Interviewer: How does an antibody grip a surface that mixes greasy side chains with charges of both signs? That is the problem posed by this XRE family transcriptional regulator.

The target sequence is: MLYANCAAILSETAVELSVQMLQEMEDRREAVAARLVRIREIHGLDKKTFAERAGMTPQTYGAFENATRDLSLEAAKKLRKTYGVTLEFMYFGKIEDLPHRIATQL

The starting Fv, numbered sequentially along each chain, is: VH: EVTLKESGPALVKPTQTLTLTCTFSGFSLSTYGMAVGWIRQPPGKALEWLANIGDTGNKTYNPSLKNRLTISKDTSKNQVVLTMTNMDPVDTATYYCARIVTDIMTVWGQGTMVTVSS VL: DIQMTQSPSSLSASVGDRVTITCLASEDIYNDLAWYQQKPGKAPKLLIYAANRLQSGVPSRFSGSGSGTDYTLTISSLQPEDFATYYCQQSLSHPWTFGGGTKVEIK

The two are predicted to dock like this:
Amino acid sequence: MLYANCAAILSETAVELSVQMLQEMEDRREAVAARLVRIREIHGLDKKTFAERAGMTPQTYGAFENATRDLSLEAAKKLRKTYGVTLEFMYFGKIEDLPHRIATQL
Amino acid sequence: EVTLKESGPALVKPTQTLTLTCTFSGFSLSTYGMAVGWIRQPPGKALEWLANIGDTGNKTYNPSLKNRLTISKDTSKNQVVLTMTNMDPVDTATYYCARIVTDIMTVWGQGTMVTVSS
Amino acid sequence: DIQMTQSPSSLSASVGDRVTITCLASEDIYNDLAWYQQKPGKAPKLLIYAANRLQSGVPSRFSGSGSGTDYTLTISSLQPEDFATYYCQQSLSHPWTFGGGTKVEIK
């Protein structure tokens, strides 16, 4: 069985993610990281700017995006407040309650 | 196998607009998380990042060149186009396009040399 | 803008030597650092991403290390095909920036 491995995106043969895969991915650290990368890409921001606008250091945010730490509730609340994404999307991939402008760009 | 190839004029006169096309295969810009970027290298000098375009159409530009650059894509043709206005002899360089995955330039084209001269 | 300073700008080495190339960022870049190899007349080739992750198909004699502002590319046993110019590049902040390069030459 091929689980979506966010770290494998970088290889020449990496499994590429889709909106359906993001919704079907488990709630593991890697799945959360992939959804965070997508949110940042939708906003067209570099990692430093994305983190700092949400009141985080690039080190703190980078750990979540690189899947070296679990997304903390404190950080998730900051991202929700700043970017309008939902906790259900970040942690579980549920798109039902996302703002329309974000959901349509996934 | 992922490949990219740059095409465009080898010689451009000062003040003219340069148009470069990146044609690629082995991936699609309709694929989630894919992007294409442009980088240039003046002869004997360091690499300089120019612009990216992603699968959603999101664009980012080098701030020092933002007023001169336009990046666009035609997903059905597997092409990305870079336009750079008001060319000057200091813009003489080899221009590369590259596939980008999660902010990493994973595969580069062979490059195309552009000379800006009267 | 984040400035990337490579040292040395050039070095001479023999086949079998251990080669170390240093890249210094003007501020913390949190391991958002790639290393590229470029041979004359060729496009750059990705070697290392995320400071220490080896790209697929790259020989294991290449390794990356470092954190914060200080990063290192190491070639454990230099081979004839490794004579090239090496560049570091940060992707933390726009504009993405490259080091000035390190040319590795035959001694």
């Amino acid at each position: 069985m091929l689980y979506a491995n966010c770290a494998a995106i970088l290889s020449e043969t990496a499994v590429e993610l889709s909106v359906q895969m993001l919704q079907e991915m488990e709630d593991r650290r890697e799945a959360v990281a992939a959804r965070l990368v997508r949110i940042r890409e939708i906003h067209g921001l570099d990692k430093k700017t994305f983190a700092e606008r949400a009141g985080m250091t690039p080190q703190t945010y980078g750990a979540f995006e690189n899947a070296t730490r679990d997304l903390s509730l404190e950080a998730a609340k900051k991202l929700r407040k700043t970017y309008g994404v939902t906790l259900e999307f970040m942690y579980f991939g549920k798109i039902e309650d996302l703002p329309h402008r974000i959901a349509t760009q996934l | 196998e992922v490949t990219l190839k740059e095409s465009g004029p080898a010689l451009v006169k000062p003040t003219q607009t340069l148009t470069l096309t990146c044609t690629f295969s082995g991936f699609s810009l309709s694929t989630y998380g894919m992007a294409v970027g442009w980088i240039r290298q003046p002869p004997g000098k360091a690499l300089e990042w120019l612009a990216n375009i992603g699968d959603t159409g999101n664009k980012t530009y080098n701030p020092s060149l933002k007023n001169r650059l336009t990046i666009s894509k035609d997903t059905s043709k597997n092409q990305v186009v870079l336009t750079m206005t008001n060319m000057d002899p200091v813009d003489t360089a080899t221009y590369y396009c590259a596939r980008i995955v999660t902010d990493i330039m994973t595969v580069w084209g062979q490059g195309t040399m552009v000379t800006v001269s009267s | 803008d984040i400035q990337m300073t490579q040292s040395p700008s050039s070095l001479s080495a023999s086949v079998g030597d251990r080669v170390t190339i240093t890249c210094l960022a003007s501020e913390d870049i949190y391991n958002d650092l790639a290393w590229y190899q470029q041979k004359p007349g060729k496009a750059p080739k990705l070697l290392i991403y995320a400071a220490n992750r080896l790209q697929s198909g790259v020989p294991s004699r290449f390794s990356g290390s470092g954190s914060g502002t200080d990063y290192t590319l190491t070639i454990s046993s230099l081979q004839p095909e490794d004579f090239a110019t090496y560049y570091c590049q940060q992707s933390l902040s726009h504009p993405w920036t490259f080091g000035g390069g390190t040319k590795v030459e035959i001694k």

Designer: Every structure and binding effect here is a computed prediction, not a measurement.

Interviewer: I claim that G to L at heavy-chain position 54, with H to Y at light-chain position 94, leaves binding about equal. True or false?

Designer: False; predicted binding improves, and this variant becomes the template for further substitutions. Heavy-chain L54 rests against target E41, where glycine has no steady contact, and heavy-chain N58 gains a hydrogen bond to the target's I42 backbone. Light-chain Y94 holds target D46 as histidine does. Either substitution could be responsible.

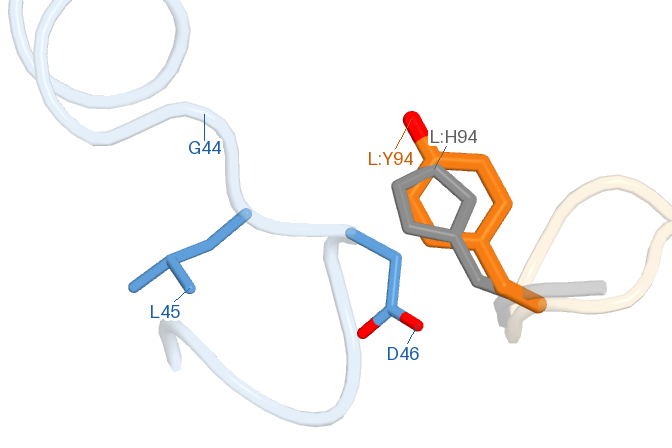
Light-chain H (gray) to Y (orange) at position 94, beside target G44, L45 and D46 (blue). In every panel, a dashed line is a polar contact in that particular model; the text goes by what most predictions agree on, which may be fewer bonds.

Interviewer: Is binding better with heavy-chain Y to R at position 32 and D to K at position 103?

Designer: No, it is predicted to be far worse. The template's Y32 lies against target L17, V19 and L22, while its D103 pairs with target R40. New positive charges near target R38 and R40 may be repelled, but the variant cannot be placed reliably.

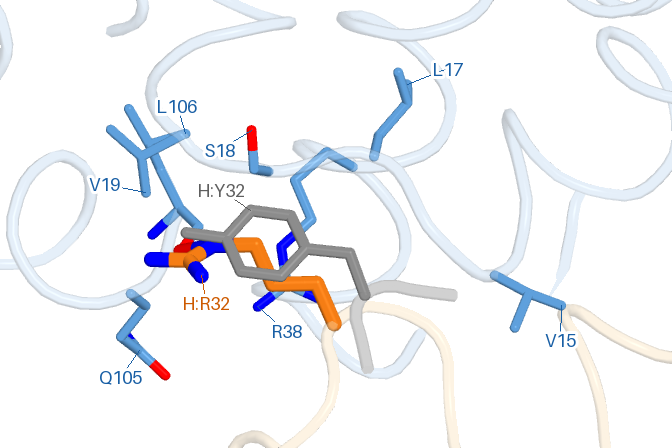
Heavy-chain Y to R at position 32, with target L17, V19 and R38.

Interviewer: With light-chain Y to N at position 30 and Y to E at position 49, is the complex more or less stable?

Designer: More stable in the model, so both enter the template. Light-chain N30 keeps target Q59 but releases P58, and neither residue at position 49 makes steady contact. Heavy-chain R99 gains a hydrogen bond to the target's S11 backbone, but the local contacts explain little.

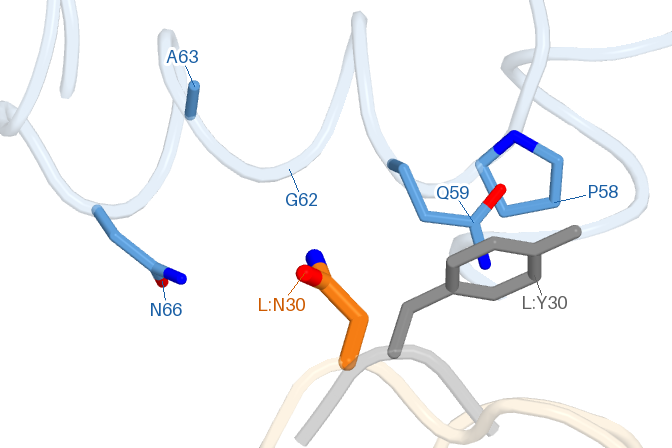
Light-chain Y to N at position 30, with target P58 and Q59.

Interviewer: Do G to R at heavy-chain position 33 and D to W at light-chain position 32 leave affinity intact?

Designer: No, predicted affinity drops. Arginine reaches target V37, but tryptophan gives up aspartate's salt bridge to target K47. Losing that pair, or putting a charge beside valine, may outweigh the new contacts.

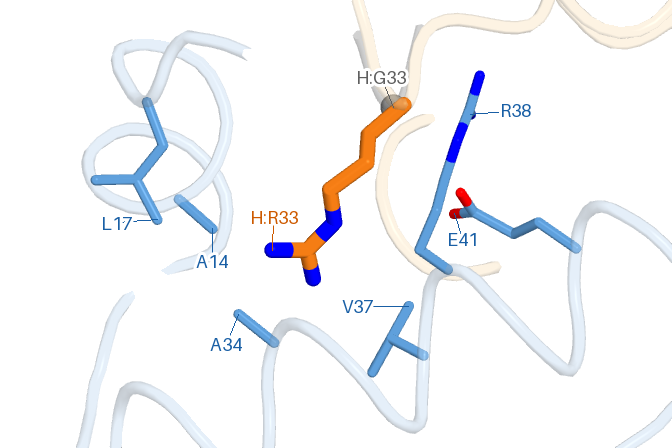
Heavy-chain G to R at position 33, with target V37 and R38.

Interviewer: Is affinity lost with Y to F at heavy-chain position 32 and Q to E at light-chain position 55?

Designer: No, computed affinity is preserved, and the template stays. Phenylalanine still covers target L17 and L22 without tyrosine's hydrogen bonds to the V19 and L106 backbones, suggesting the hydroxyl is dispensable. Light-chain position 55 loses only a glancing contact with target S11.

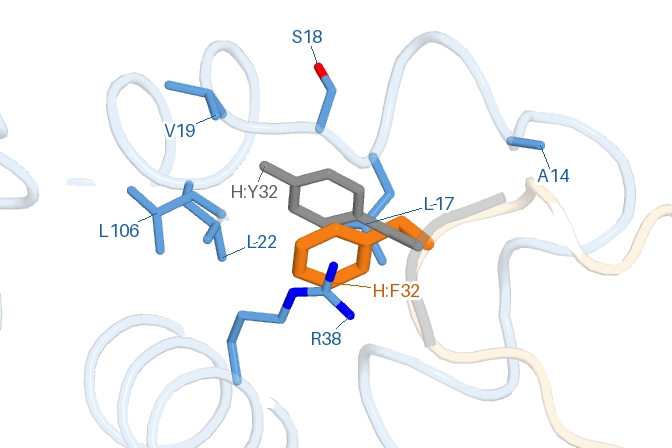
Heavy-chain Y to F at position 32, with target L17, V19, L22 and L106.

Interviewer: I claim that V to I at heavy-chain position 101, with D to I at light-chain position 32, leaves binding about equal. True or false?

Designer: False; predicted binding is far worse. Heavy-chain I101 meets target S11, whereas valine grazes L10 and A14. Light-chain I32 touches target K47 but cannot pair with its charge. That salt bridge is again a suspect, though the larger heavy-chain residue may contribute.

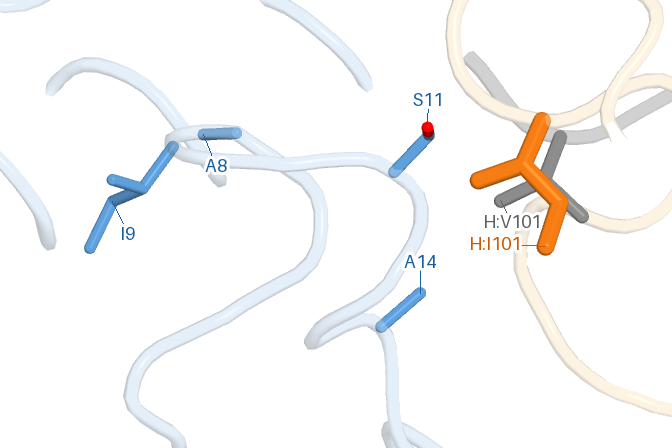
Heavy-chain V to I at position 101, with target S11 and A14.

Interviewer: Is binding better with heavy-chain Y to L at position 32 and G to Y at position 33?

Designer: Yes, predicted binding improves, making this the template. Leucine keeps most of the old packing. Where glycine scarcely reaches the target, tyrosine lies against L10, L17, V37 and R38 and hydrogen-bonds to the A34 backbone. It plausibly fills a largely hydrophobic hollow.

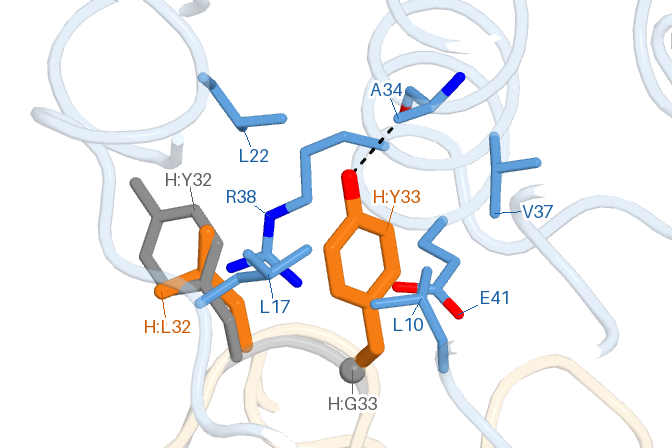
Heavy-chain Y to L at position 32 and G to Y at position 33, with target L10, L17, A34 and V37.

Interviewer: With Y to G at heavy-chain position 33 and N to Y at light-chain position 30, is the complex more or less stable?

Designer: Less stable, by prediction. Light-chain Y30 regains target P58, but glycine vacates the hollow, and heavy-chain T102 and I104 lose target V37 and S11. Both are reversions, so their costs cannot be separated.

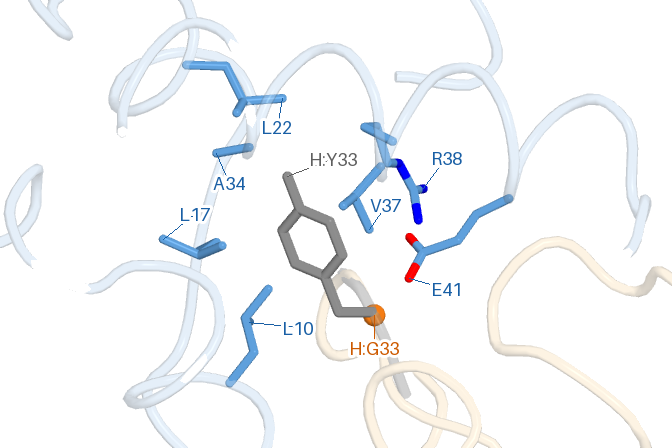
Heavy-chain Y to G at position 33, with target L10, L17 and V37.

Interviewer: Do Y to F at heavy-chain position 33 and Y to N at light-chain position 94 leave affinity intact?

Designer: Yes, modelled affinity is intact, and the template is unchanged. Phenylalanine fills the hollow without hydrogen-bonding to target A34, so the ring seems to be what matters. Light-chain N94 still bonds to target D46 through its own backbone, which may explain the tolerance there.

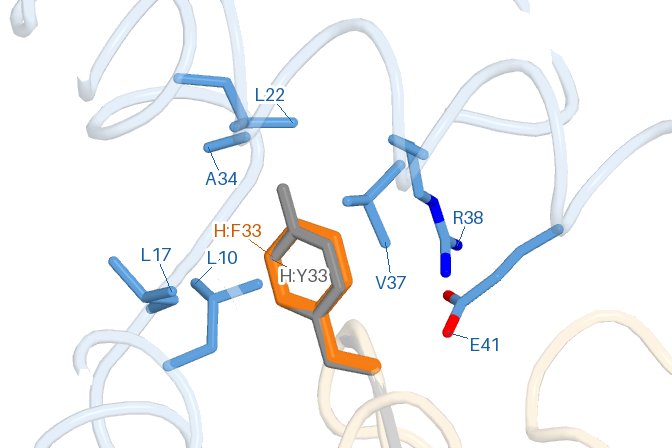
Heavy-chain Y to F at position 33, with target L10, L22, A34 and V37.

Interviewer: Is affinity lost with heavy-chain L to F at position 32 and Y to L at position 33?

Designer: Yes, predicted affinity falls. Heavy-chain F32 retains most of leucine's contacts, but heavy-chain L33 keeps only target V37 and R38, losing L10 and L17. Leucine is probably too short to span the hollow.

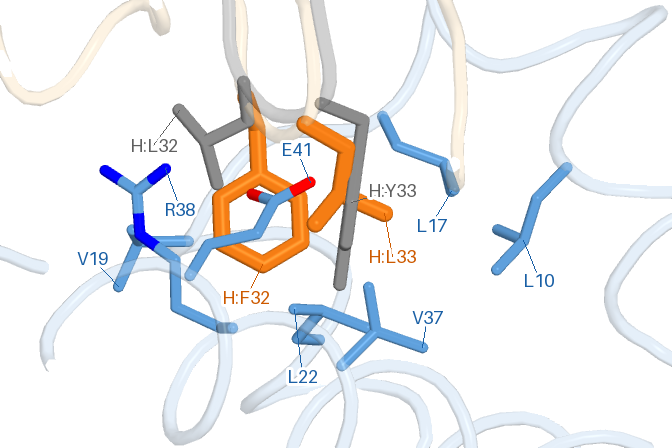
Heavy-chain L to F at position 32 and Y to L at position 33, with target L10, L17 and V37.

Interviewer: I claim that L to N at heavy-chain position 32, with S to Y at light-chain position 56, leaves binding about equal. True or false?

Designer: True, as predicted binding goes, so the template stands. Asparagine trades packing against target S18, V19 and L22 for hydrogen bonds to R38 and the L17 backbone, perhaps an even exchange. Light-chain position 56 loses its backbone hydrogen bond to target E12.

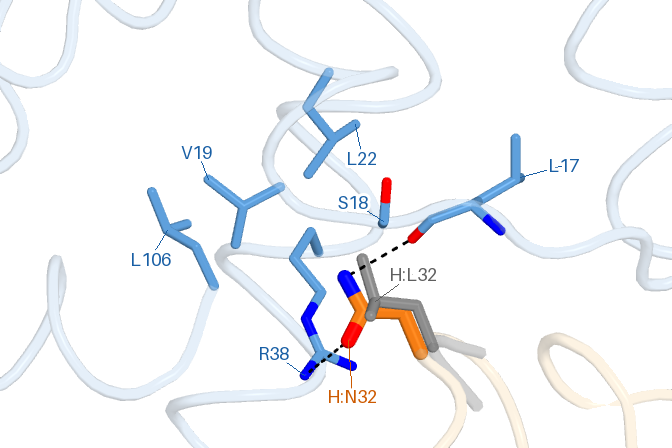
Heavy-chain L to N at position 32, with target L17 and R38.

Interviewer: Is binding better with heavy-chain L to M at position 32 and L to Y at position 54?

Designer: No, it is computed to be about the same, and neither is kept. Methionine, also hydrophobic, reproduces leucine's contacts. Heavy-chain Y54 lets go of target E41, suggesting that contact matters little in this template.

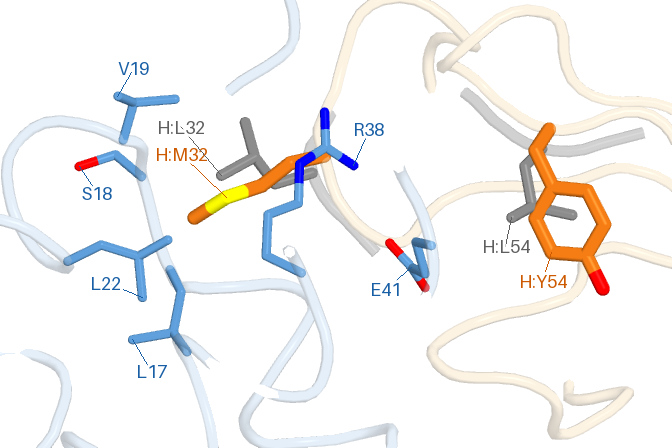
Heavy-chain L to M at position 32 and L to Y at position 54, with target L17, L22 and E41.

Interviewer: With D to T at heavy-chain position 103 and E to D at light-chain position 49, is the complex more or less stable?

Designer: About equally stable in the model, so the template remains. Threonine forfeits the salt bridge to target R40 but removes a like charge near E65. The shorter light-chain D49 loses the contacts that glutamate now makes with target A8 and S11. New hydrogen bonds elsewhere may compensate.

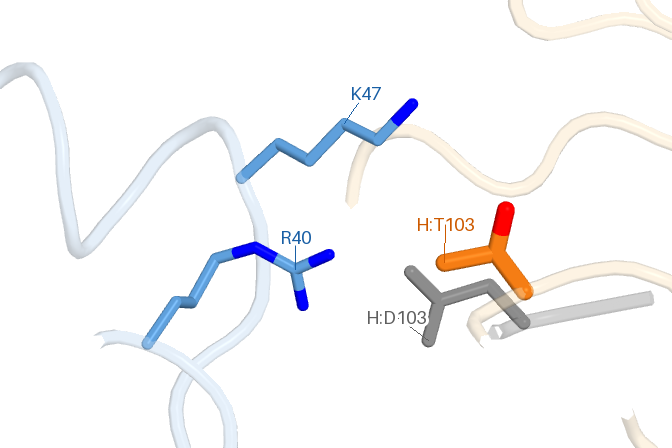
Heavy-chain D to T at position 103, with target R40 and K47.

Interviewer: Do light-chain N to D at position 30 and D to E at position 32 leave affinity intact?

Designer: Yes, expected affinity is intact, though neither is adopted. Light-chain D30 still touches target Q59, and glutamate preserves the salt bridge to target K47. Charge appears to matter more than length there.

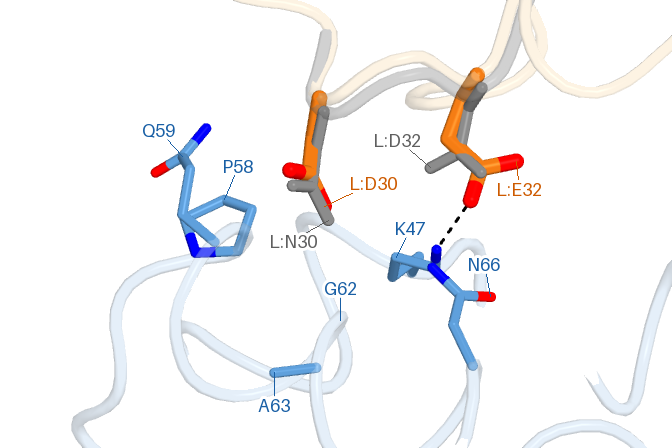
Light-chain N to D at position 30 and D to E at position 32, with target K47 and Q59.

Interviewer: Is affinity lost with light-chain E to S at position 49 and S to P at position 93?

Designer: Yes, the prediction is weaker binding. Light-chain S49 misses target A8 and S11. Proline still touches target K48, but neighbouring light-chain L92 loses its backbone hydrogen bond to that residue. Since light-chain D49 also misses those target contacts without a net penalty, proline's rigidity or the lost negative charge may be responsible.

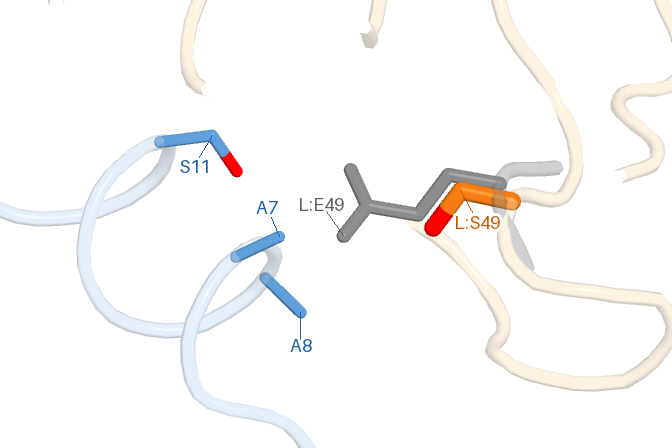
Light-chain E to S at position 49, with target A7, A8 and S11.

Interviewer: Which design comes out best?

Designer: The template carrying heavy-chain L32, Y33 and L54 with light-chain N30, E49 and Y94. It is predicted to bind far better than the starting Fv, with a confidently modelled interface.

Its sequence is: VH: EVTLKESGPALVKPTQTLTLTCTFSGFSLSTLYMAVGWIRQPPGKALEWLANILDTGNKTYNPSLKNRLTISKDTSKNQVVLTMTNMDPVDTATYYCARIVTDIMTVWGQGTMVTVSS VL: DIQMTQSPSSLSASVGDRVTITCLASEDINNDLAWYQQKPGKAPKLLIEAANRLQSGVPSRFSGSGSGTDYTLTISSLQPEDFATYYCQQSLSYPWTFGGGTKVEIK

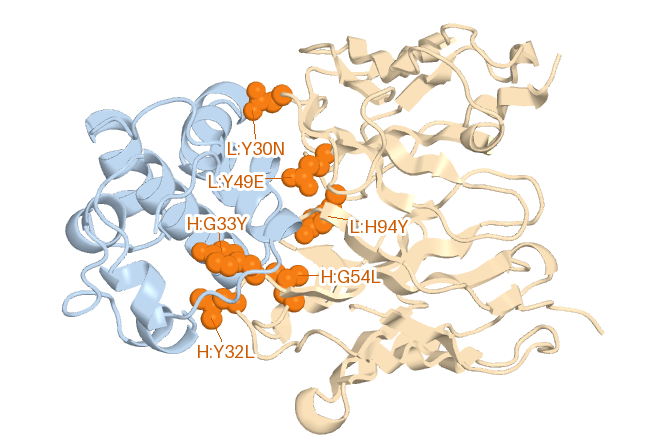
The final complex, with the target pale blue, the binder pale orange and substituted side chains as orange spheres.

Interviewer: So what does this target want from a binder?

Designer: The substitutions come in pairs, so individual roles are inferred. The predictions favor an aromatic ring at heavy-chain position 33, spanning target L10, L17 and V37, and an acid at light-chain position 32, facing target K47. They also favor keeping the light-chain L92 backbone bonded to target K47 and K48, with a small polar residue at light-chain position 30 and an acid at 49. Heavy-chain position 32 accepts several uncharged side chains, and light-chain position 94 takes tyrosine or asparagine.

They disfavor adding positive charges at heavy-chain positions 32 and 103 together, shrinking the ring at heavy-chain position 33 to leucine or glycine, putting a hydrophobic residue at light-chain position 32, and possibly proline at light-chain position 93.